User: The target is a type II toxin-antitoxin system RelE family toxin from Glycomycetaceae.

Target sequence: MADDNNEVGQWRVEVSKRVEKQIGSLDKSERRRVLLALDRLSREPRPDGVRKLAGRDNEWRIRVGRCRIIYEIHDGRLVVIVLDILSRDKAYKRR

Starting nanobody, numbered sequentially along the chain: QVQLQESGGGLVQAGGSLRLSCAASGTNFRILGMGWYRQAPGKEREFVATIDSDGDALYADSVKGRFTISRDNAKNTVYLQMNSLKPEDTAVYYCAVLVLIPGPISTIQNYWGQGTQVTVSS

The two are predicted to dock like this:
Amino acid sequence: MADDNNEVGQWRVEVSKRVEKQIGSLDKSERRRVLLALDRLSREPRPDGVRKLAGRDNEWRIRVGRCRIIYEIHDGRLVVIVLDILSRDKAYKRR
Amino acid sequence: QVQLQESGGGLVQAGGSLRLSCAASGTNFRILGMGWYRQAPGKEREFVATIDSDGDALYADSVKGRFTISRDNAKNTVYLQMNSLKPEDTAVYYCAVLVLIPGPISTIQNYWGQGTQVTVSS
Repeated sequence: MADDNNEVGQWRVEVSKRVEKQIGSLDKSERRRVLLALDRLSREPRPDGVRKLAGRDNEWRIRVGRCRIIYEIHDGRLVVIVLDILSRDKAYKRR
Repeated sequence: QVQLQESGGGLVQAGGSLRLSCAASGTNFRILGMGWYRQAPGKEREFVATIDSDGDALYADSVKGRFTISRDNAKNTVYLQMNSLKPEDTAVYYCAVLVLIPGPISTIQNYWGQGTQVTVSS
């Protein structure tokens, strides 16, 4: 029986309804890149290119095409919580 | 819960072809993307191909022009047609399915199949 292998050592990526809407509002190419990045986070929450945001308690940022994904890492629970998907045009307003 | 059933692996001579299939079943999920990875002995699992819900595909450079990914949305099934196989393609091939599991807080989760052995003899 291989049911456990269907979730091999994976981090759970949680998204709020607001973040779901952010993802849904992206154009097709950006949405694909964001979804692939979220898949990557489910396997490696600290990928190459990640930045921990200074002055923030548990906020991490990766760049994905013209977007940035802001998220938390909870190592003890194996959970990534997506806080925001910011487009290049809107990234300057969040700090 | 998502369950994946892979098929189509086997032994084939160099230059030959194989077609892999992976069917996703279960309840309460939405497929965001489907794809294939492979792992040769002593190496890390590597990307082969993905296809999104719109049918747009991406391929690893090592398989471009030889492998074709496709999907049947009605059956939640992804296929990998592998032509012009080389001994370097020998690996366990894994189906990967990215889903959204809805809830008060939704989860994006990747599911892996059990793997199917592809062996290409010279």

All structures and outcomes here are computed predictions, with no binding measurements behind them.

What does I108→M/N110→D do in the binder? I108 lies against the target's V13 and V15, and N110 hydrogen-bonds to the target's D39.

Advisor: This variant ranks lower than the start, which remains the best design so far. M108 keeps a backbone hydrogen bond to target V13 but turns to target L35 and L38. D110 gains a salt bridge with target R43, yet sits beside the negative D39. Repulsion may outweigh that gain, though the methionine could also contribute.

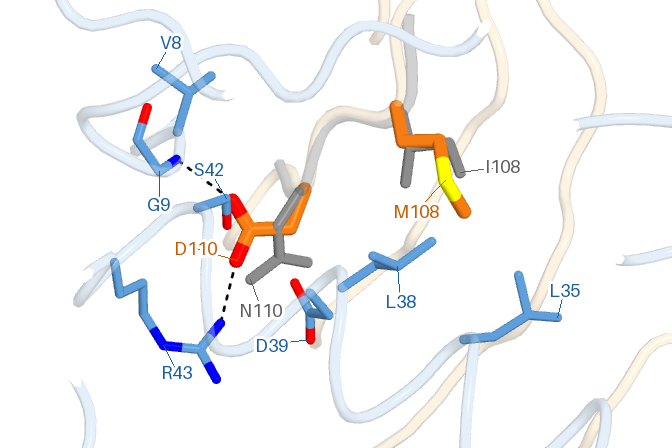
I108→M/N110→D near target L35, L38, D39 and R43, with old side chains in gray, new ones in orange and target residues in blue. Each close-up shows one of several predicted models, with close polar atoms joined by dashes; some don't hold up in repeat predictions, and the text doesn't count them.

User: What about I105→V/S106→L? Binder I105 touches target E14, while S106 hydrogen-bonds to target E20 and pairs with the backbone of V15.

Advisor: The pair is predicted to diminish binding. V105 still touches E14, and L106 keeps the backbone pairing while resting against V15 and E20. Leucine's side chain cannot hydrogen-bond to E20, which is a plausible cost.

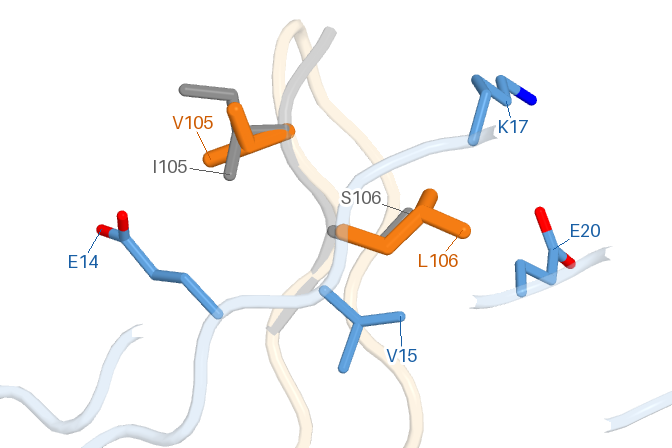
I105→V/S106→L beside target E14, V15 and E20.

User: How does D52→R/I105→L fare? Binder D52 forms a salt bridge with target R32, and I105 lies against target E14.

Advisor: By the model, it is far less likely to bind. R52 brings a positive charge close to target R31, and L105 moves to target S16. Binder D54 and L98 also lose their packing against target K28 and D39, respectively. Reversing a charge beside this basic stretch of helix is the likelier culprit.

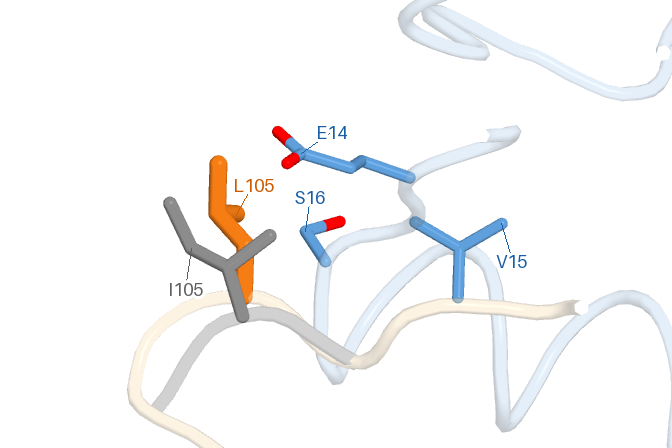
I105→L with target E14, V15 and S16.

User: And L58→D/I108→V? Binder L58 rests against target R32, and I108 against target V13 and V15.

Advisor: That variant ranks far lower. D58 forms a salt bridge with R32, but binder D52 loses its own, so one bridge merely replaces another. V108 keeps the backbone bond to V13 but nestles only against V15. Reduced nonpolar contact at both positions may explain the drop.

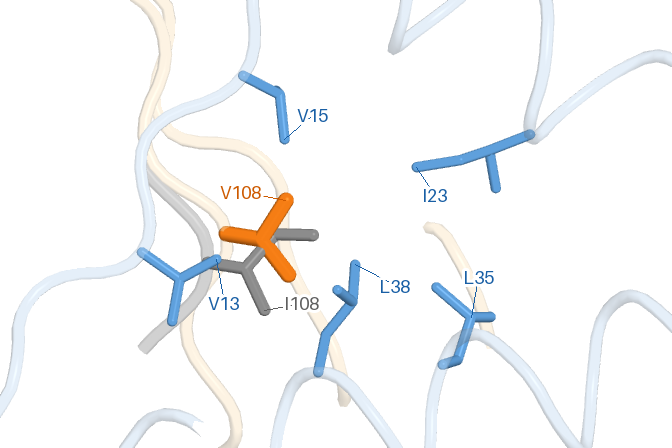
I108→V among target V13, V15, I23, L35 and L38.

User: What happens with L100→H/N110→V? Binder L100 touches target E20, and N110 hydrogen-bonds to target D39.

Advisor: These substitutions are predicted to diminish binding sharply. The model cannot place the binder reliably, so there are no trustworthy new contacts to explain the result.

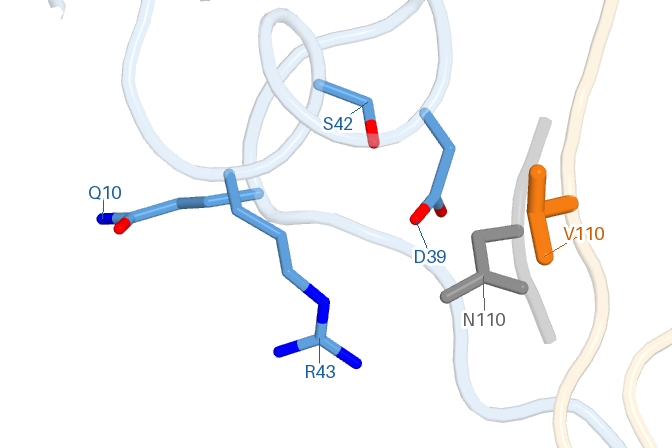
N110→V with target Q10, D39, S42 and R43.

User: What about N28→G/G33→I, in the binder's CDR1? Neither original residue makes consistent contact with the target.

Advisor: This variant is predicted to boost binding and becomes the best design so far, so both substitutions carry forward. G28 stays out of contact, while I33 lies against target R32, L35 and L36. Binder I108 loses its packing against target V13, and N110 its hydrogen bond to target D39. Covering a largely hydrophobic patch of helix probably outweighs those losses, although the two substitutions are not tested separately.

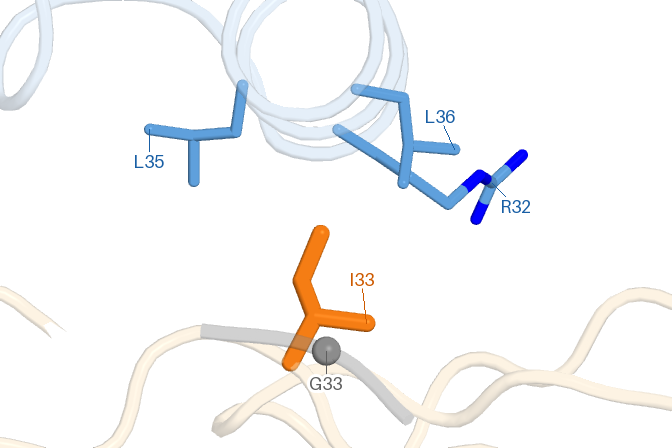
G33→I with target R32, L35 and L36.

User: On that design, what does D54→E/S106→K do? Binder D54 touches target K28 and forms a salt bridge with R31, and S106 hydrogen-bonds to target E20.

Advisor: It ranks lower than the best design so far. E54 keeps the R31 bridge, while the K28 contact passes to binder D56. K106 lies along target V15, K17 and E20 and forms a salt bridge with E20. These contacts look favorable and do not readily explain the decline; perhaps a short, neutral hydrogen-bond donor fits better.

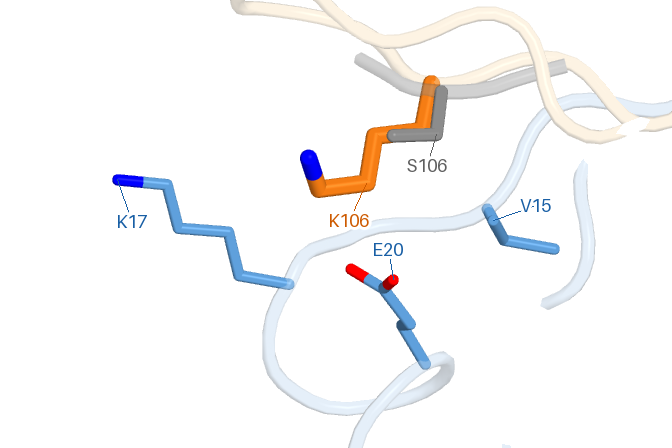
S106→K alongside target V15, K17 and E20.

User: How about L100→N/N110→K? Binder L100 sits against target E20, and N110 against target D39.

Advisor: The variant is less likely to bind, by the model. N100 only grazes target V15 and E20. K110 forms a salt bridge with D39 but approaches the target's positive R43. The binder also shifts, with I108 regaining target V13 and I33 losing target R32. With opposite charges so close together on the target, either charge at binder position 110 may meet some repulsion.

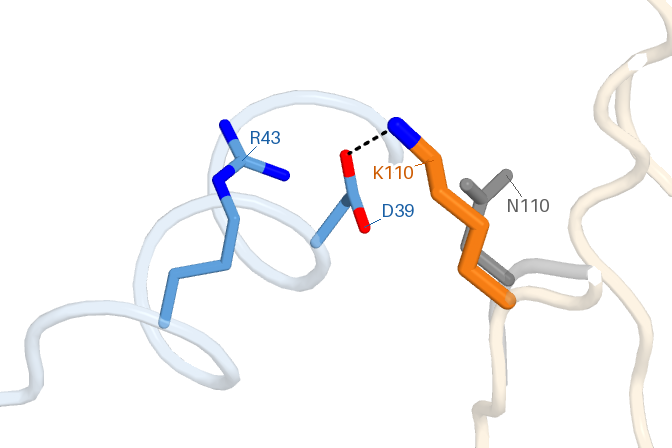
N110→K near target D39 and R43.

User: What does I105→V/S106→A give? Binder I105 contacts target E14, and the S106 hydroxyl bonds to target E20.

Advisor: It is predicted to diminish binding. V105 retains E14 and A106 retains the backbone bond to target V15, but the E20 hydrogen bond disappears, as does the contact between binder I33 and target R32. The missing hydroxyl is a reasonable explanation, though valine accompanies both the alanine and the earlier leucine and may share the blame.

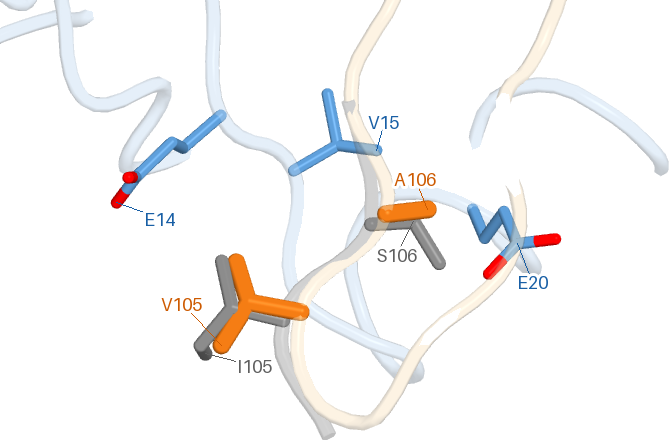
I105→V/S106→A with target E14, V15 and E20.

User: And T50→L/D56→E? Binder T50 just brushes target R32, and D56 makes only slight contact with target K28 and R32.

Advisor: The ranking is about the same, and neither substitution is kept. L50 reaches target L36, while E56 stays at the fringe. Binder I33 loses target R32, so the gain and loss may cancel.

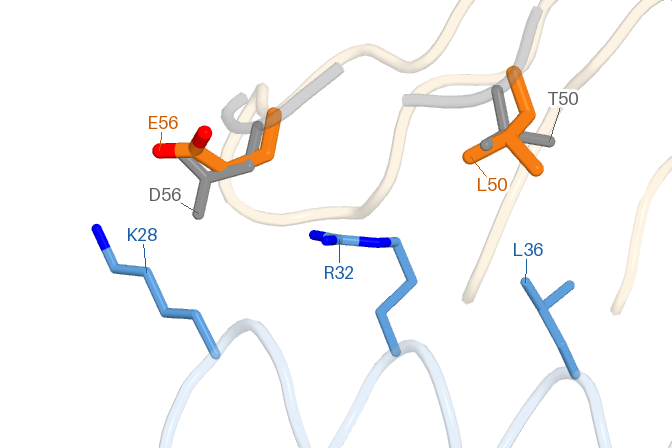
T50→L/D56→E near target K28, R32 and L36.

User: What about D56→Y/G103→E? Binder D56 skims target K28 and R32, and G103 lightly contacts target K17.

Advisor: This one ranks lower. Y56 settles against R32, and E103 finds no lasting partner. Binder S106 and T107 gain contact along the target strand from V13 to V15, while binder D54 loses K28. The contacts give no clear explanation, though replacing glycine may restrict the shape of CDR3.

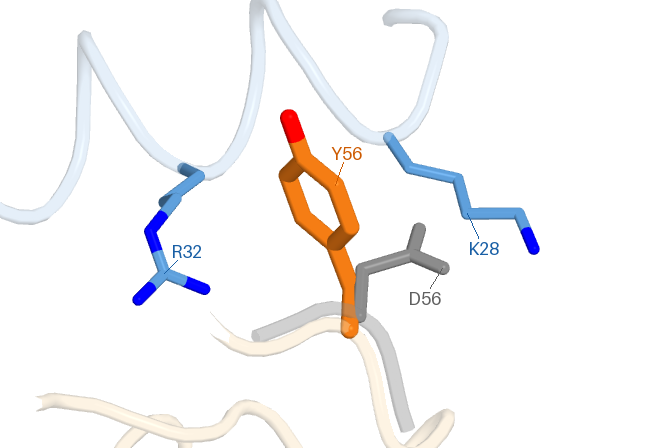
D56→Y beside target K28 and R32.

User: How does L100→A/S106→D do? Both binder residues meet target E20, L100 through packing and S106 through a hydrogen bond.

Advisor: The model makes it much less likely to bind. A100 falls out of contact. D106 gains a salt bridge with target K17 but presses its negative charge against E20. Lost packing and repulsion at the same glutamate probably add up.

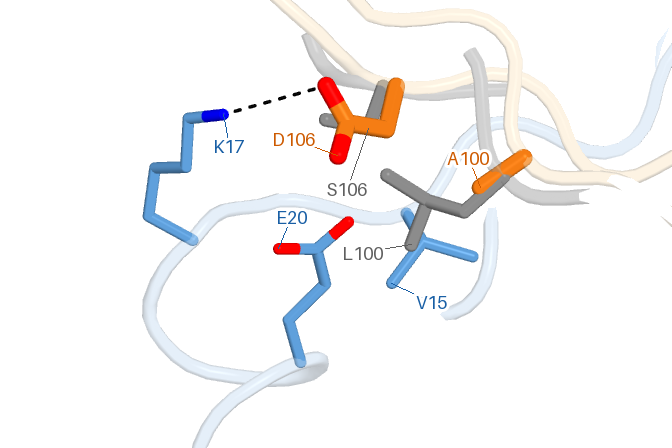
L100→A/S106→D with target V15, K17 and E20.

User: What happens with L98→G/I105→M? Binder L98 lies against target L35 and D39, and I105 against target E14.

Advisor: The variant ranks higher and becomes the best design so far, with both substitutions carried forward. G98 has no regular contact, while M105 stretches along target E14, V15 and S16. The binder repositions and brings its framework into play: Y37 hydrogen-bonds to target R32 and touches target L36, and F47 also meets R32. In exchange, binder I33 loses L36, and D54 loses target K28 and R31. Removing the leucine may make room for this fit while methionine extends the strand contact, but neither can be credited alone.

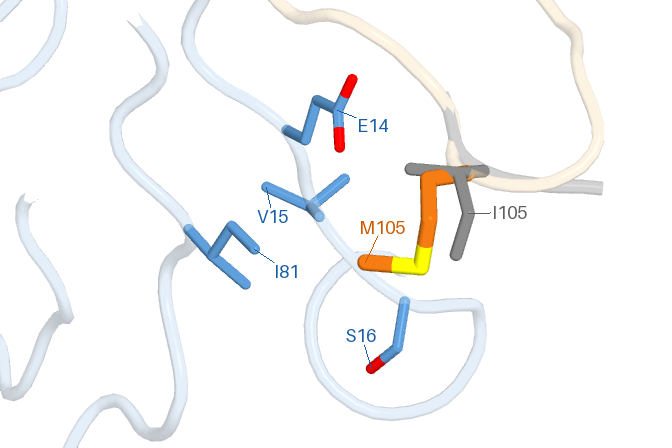
I105→M with target E14, V15, S16 and I81.

User: From there, what does A57→L/S106→N do? The backbone of binder A57 hydrogen-bonds to target K28, and S106 still bonds to target V15 and E20.

Advisor: Predicted binding is essentially unchanged, so the best design so far stands. L57 keeps the K28 bond, and N106 preserves both of serine's bonds. Binder D54 and D56 gain salt bridges with target R31, while M105 loses target S16. Asparagine seems tolerated because it is small, neutral and still donates a hydrogen bond to E20.

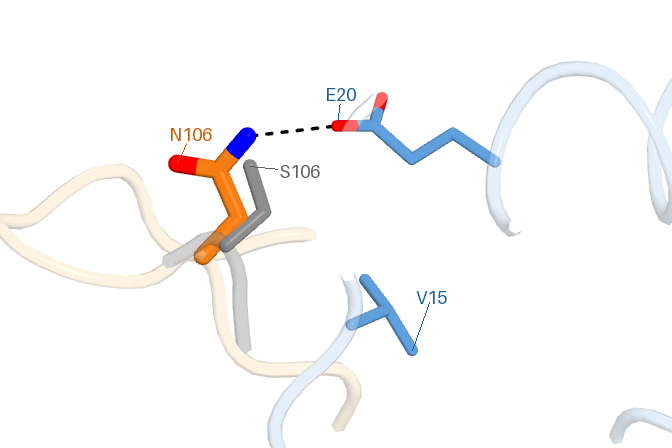
S106→N beside target V15 and E20.

User: What about L32→W/D52→F? Binder L32 touches target L35, and D52 now forms a salt bridge with target R31.

Advisor: They are predicted to diminish binding greatly. W32 contacts target L35 and D39, and F52 lies against target R32, with the R31 bridge gone. The binder shifts and gains contacts, including some with target R43, but its I33 leaves target R32 and L35, and its R30 loses a salt bridge with target E20. The two bulky rings may push it out of a better fit.

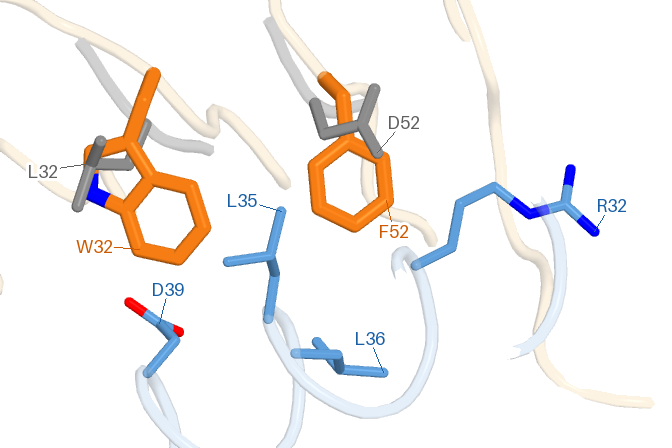
L32→W/D52→F near target R32, L35, L36 and D39, with the old binder superimposed on the new pose.

User: And T107→D/N110→R? Binder T107 rests against target R12, and N110 against target D39.

Advisor: This variant ranks much lower. D107 forms a salt bridge with R12, and R110 spans target L36 and D39. However, binder Y37 loses its hydrogen bond to target R32, and binder L58 loses contact with that same residue. The long new arginine may disturb the way the framework meets the helix.

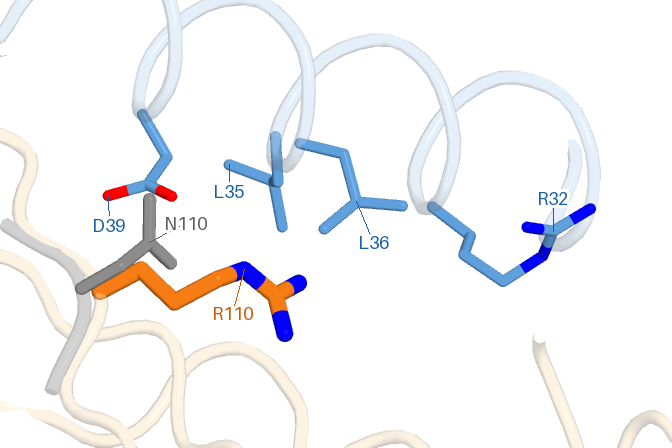
N110→R among target R32, L35, L36 and D39.

User: How does L32→I/S106→Q fare? Binder L32 sits on target L35, and S106 hydrogen-bonds to target E20.

Advisor: By the model, it is less likely to bind. I32 only grazes L35, and Q106 keeps the backbone bond to target V15 but misses E20. Binder Y37 loses its bond to target R32, and M105 loses target V15 and S16. Shape and length probably matter here even when the general chemistry is conserved.

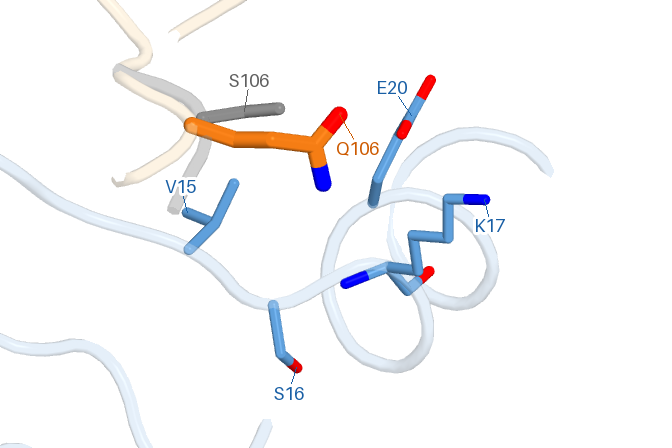
S106→Q with target V15, S16, K17 and E20.

User: What does N110→R/Y111→L do? Binder N110 touches target D39, and Y111 touches target V8.

Advisor: It ranks far lower. R110 again lies against target L36 and D39, L111 loses V8, and binder Y37 again loses its hydrogen bond to target R32. The repeated pattern suggests that arginine fits poorly, though it is never tried alone.

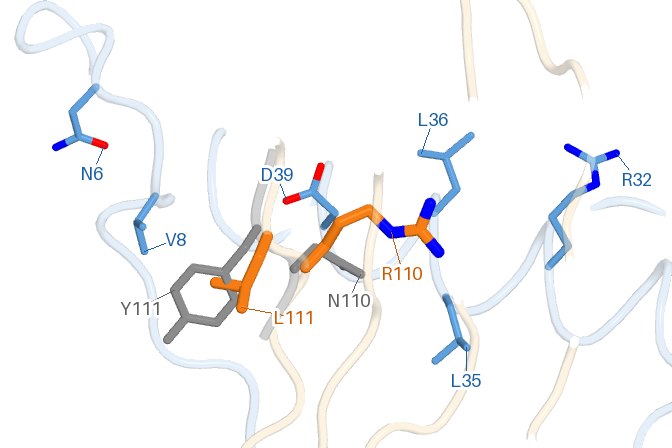
N110→R/Y111→L near target V8, R32, L36 and D39.

User: Which design is best overall, and what does this target want from a binder?

Advisor: The best carries N28→G/G33→I/L98→G/I105→M. It ranks far higher than the start, and its interface is predicted with confidence.

Final sequence: QVQLQESGGGLVQAGGSLRLSCAASGTGFRILIMGWYRQAPGKEREFVATIDSDGDALYADSVKGRFTISRDNAKNTVYLQMNSLKPEDTAVYYCAVGVLIPGPMSTIQNYWGQGTQVTVSS

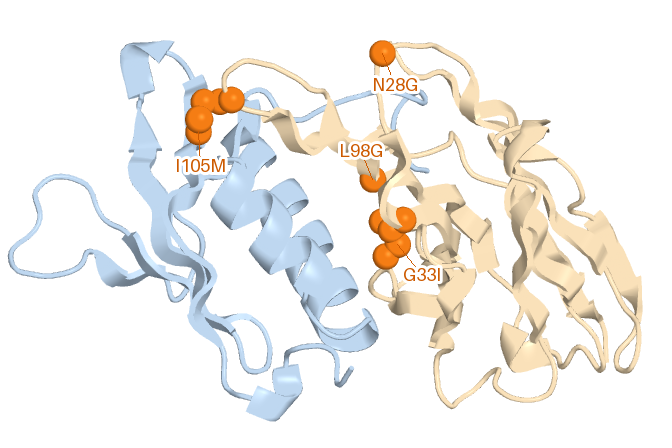
The whole final complex, with the target in pale blue, the binder in pale orange and side chains that differ from the start as orange spheres.

The predictions favor a binder that holds both a target strand and the neighboring helix. Along the strand, binder S106 and I108 make backbone hydrogen bonds with target V15 and V13. Position 106 suits a small, neutral donor to target E20, such as serine or asparagine. Around it, the favored binder residues are hydrophobic: L100, M105 and I108, with glycine at 98 apparently leaving room.

On the helix, the predictions favor medium-sized hydrophobic side chains at binder positions 32 and 33, against target L35. Binder Y37, F47 and L58 surround target R32, and salt bridges join binder D52 to target R31 and binder R30 to target E20. Position 110, beside target D39, does best with its neutral asparagine.

The predictions disfavor charges at binder positions 106 and 110, arginine at 52, large rings at 32 and 52 together, and smaller side chains at 100 or 108. Because the substitutions come in pairs, each of these preferences is an inference. A new salt bridge is repeatedly not enough, whereas both improvements come with new nonpolar contact.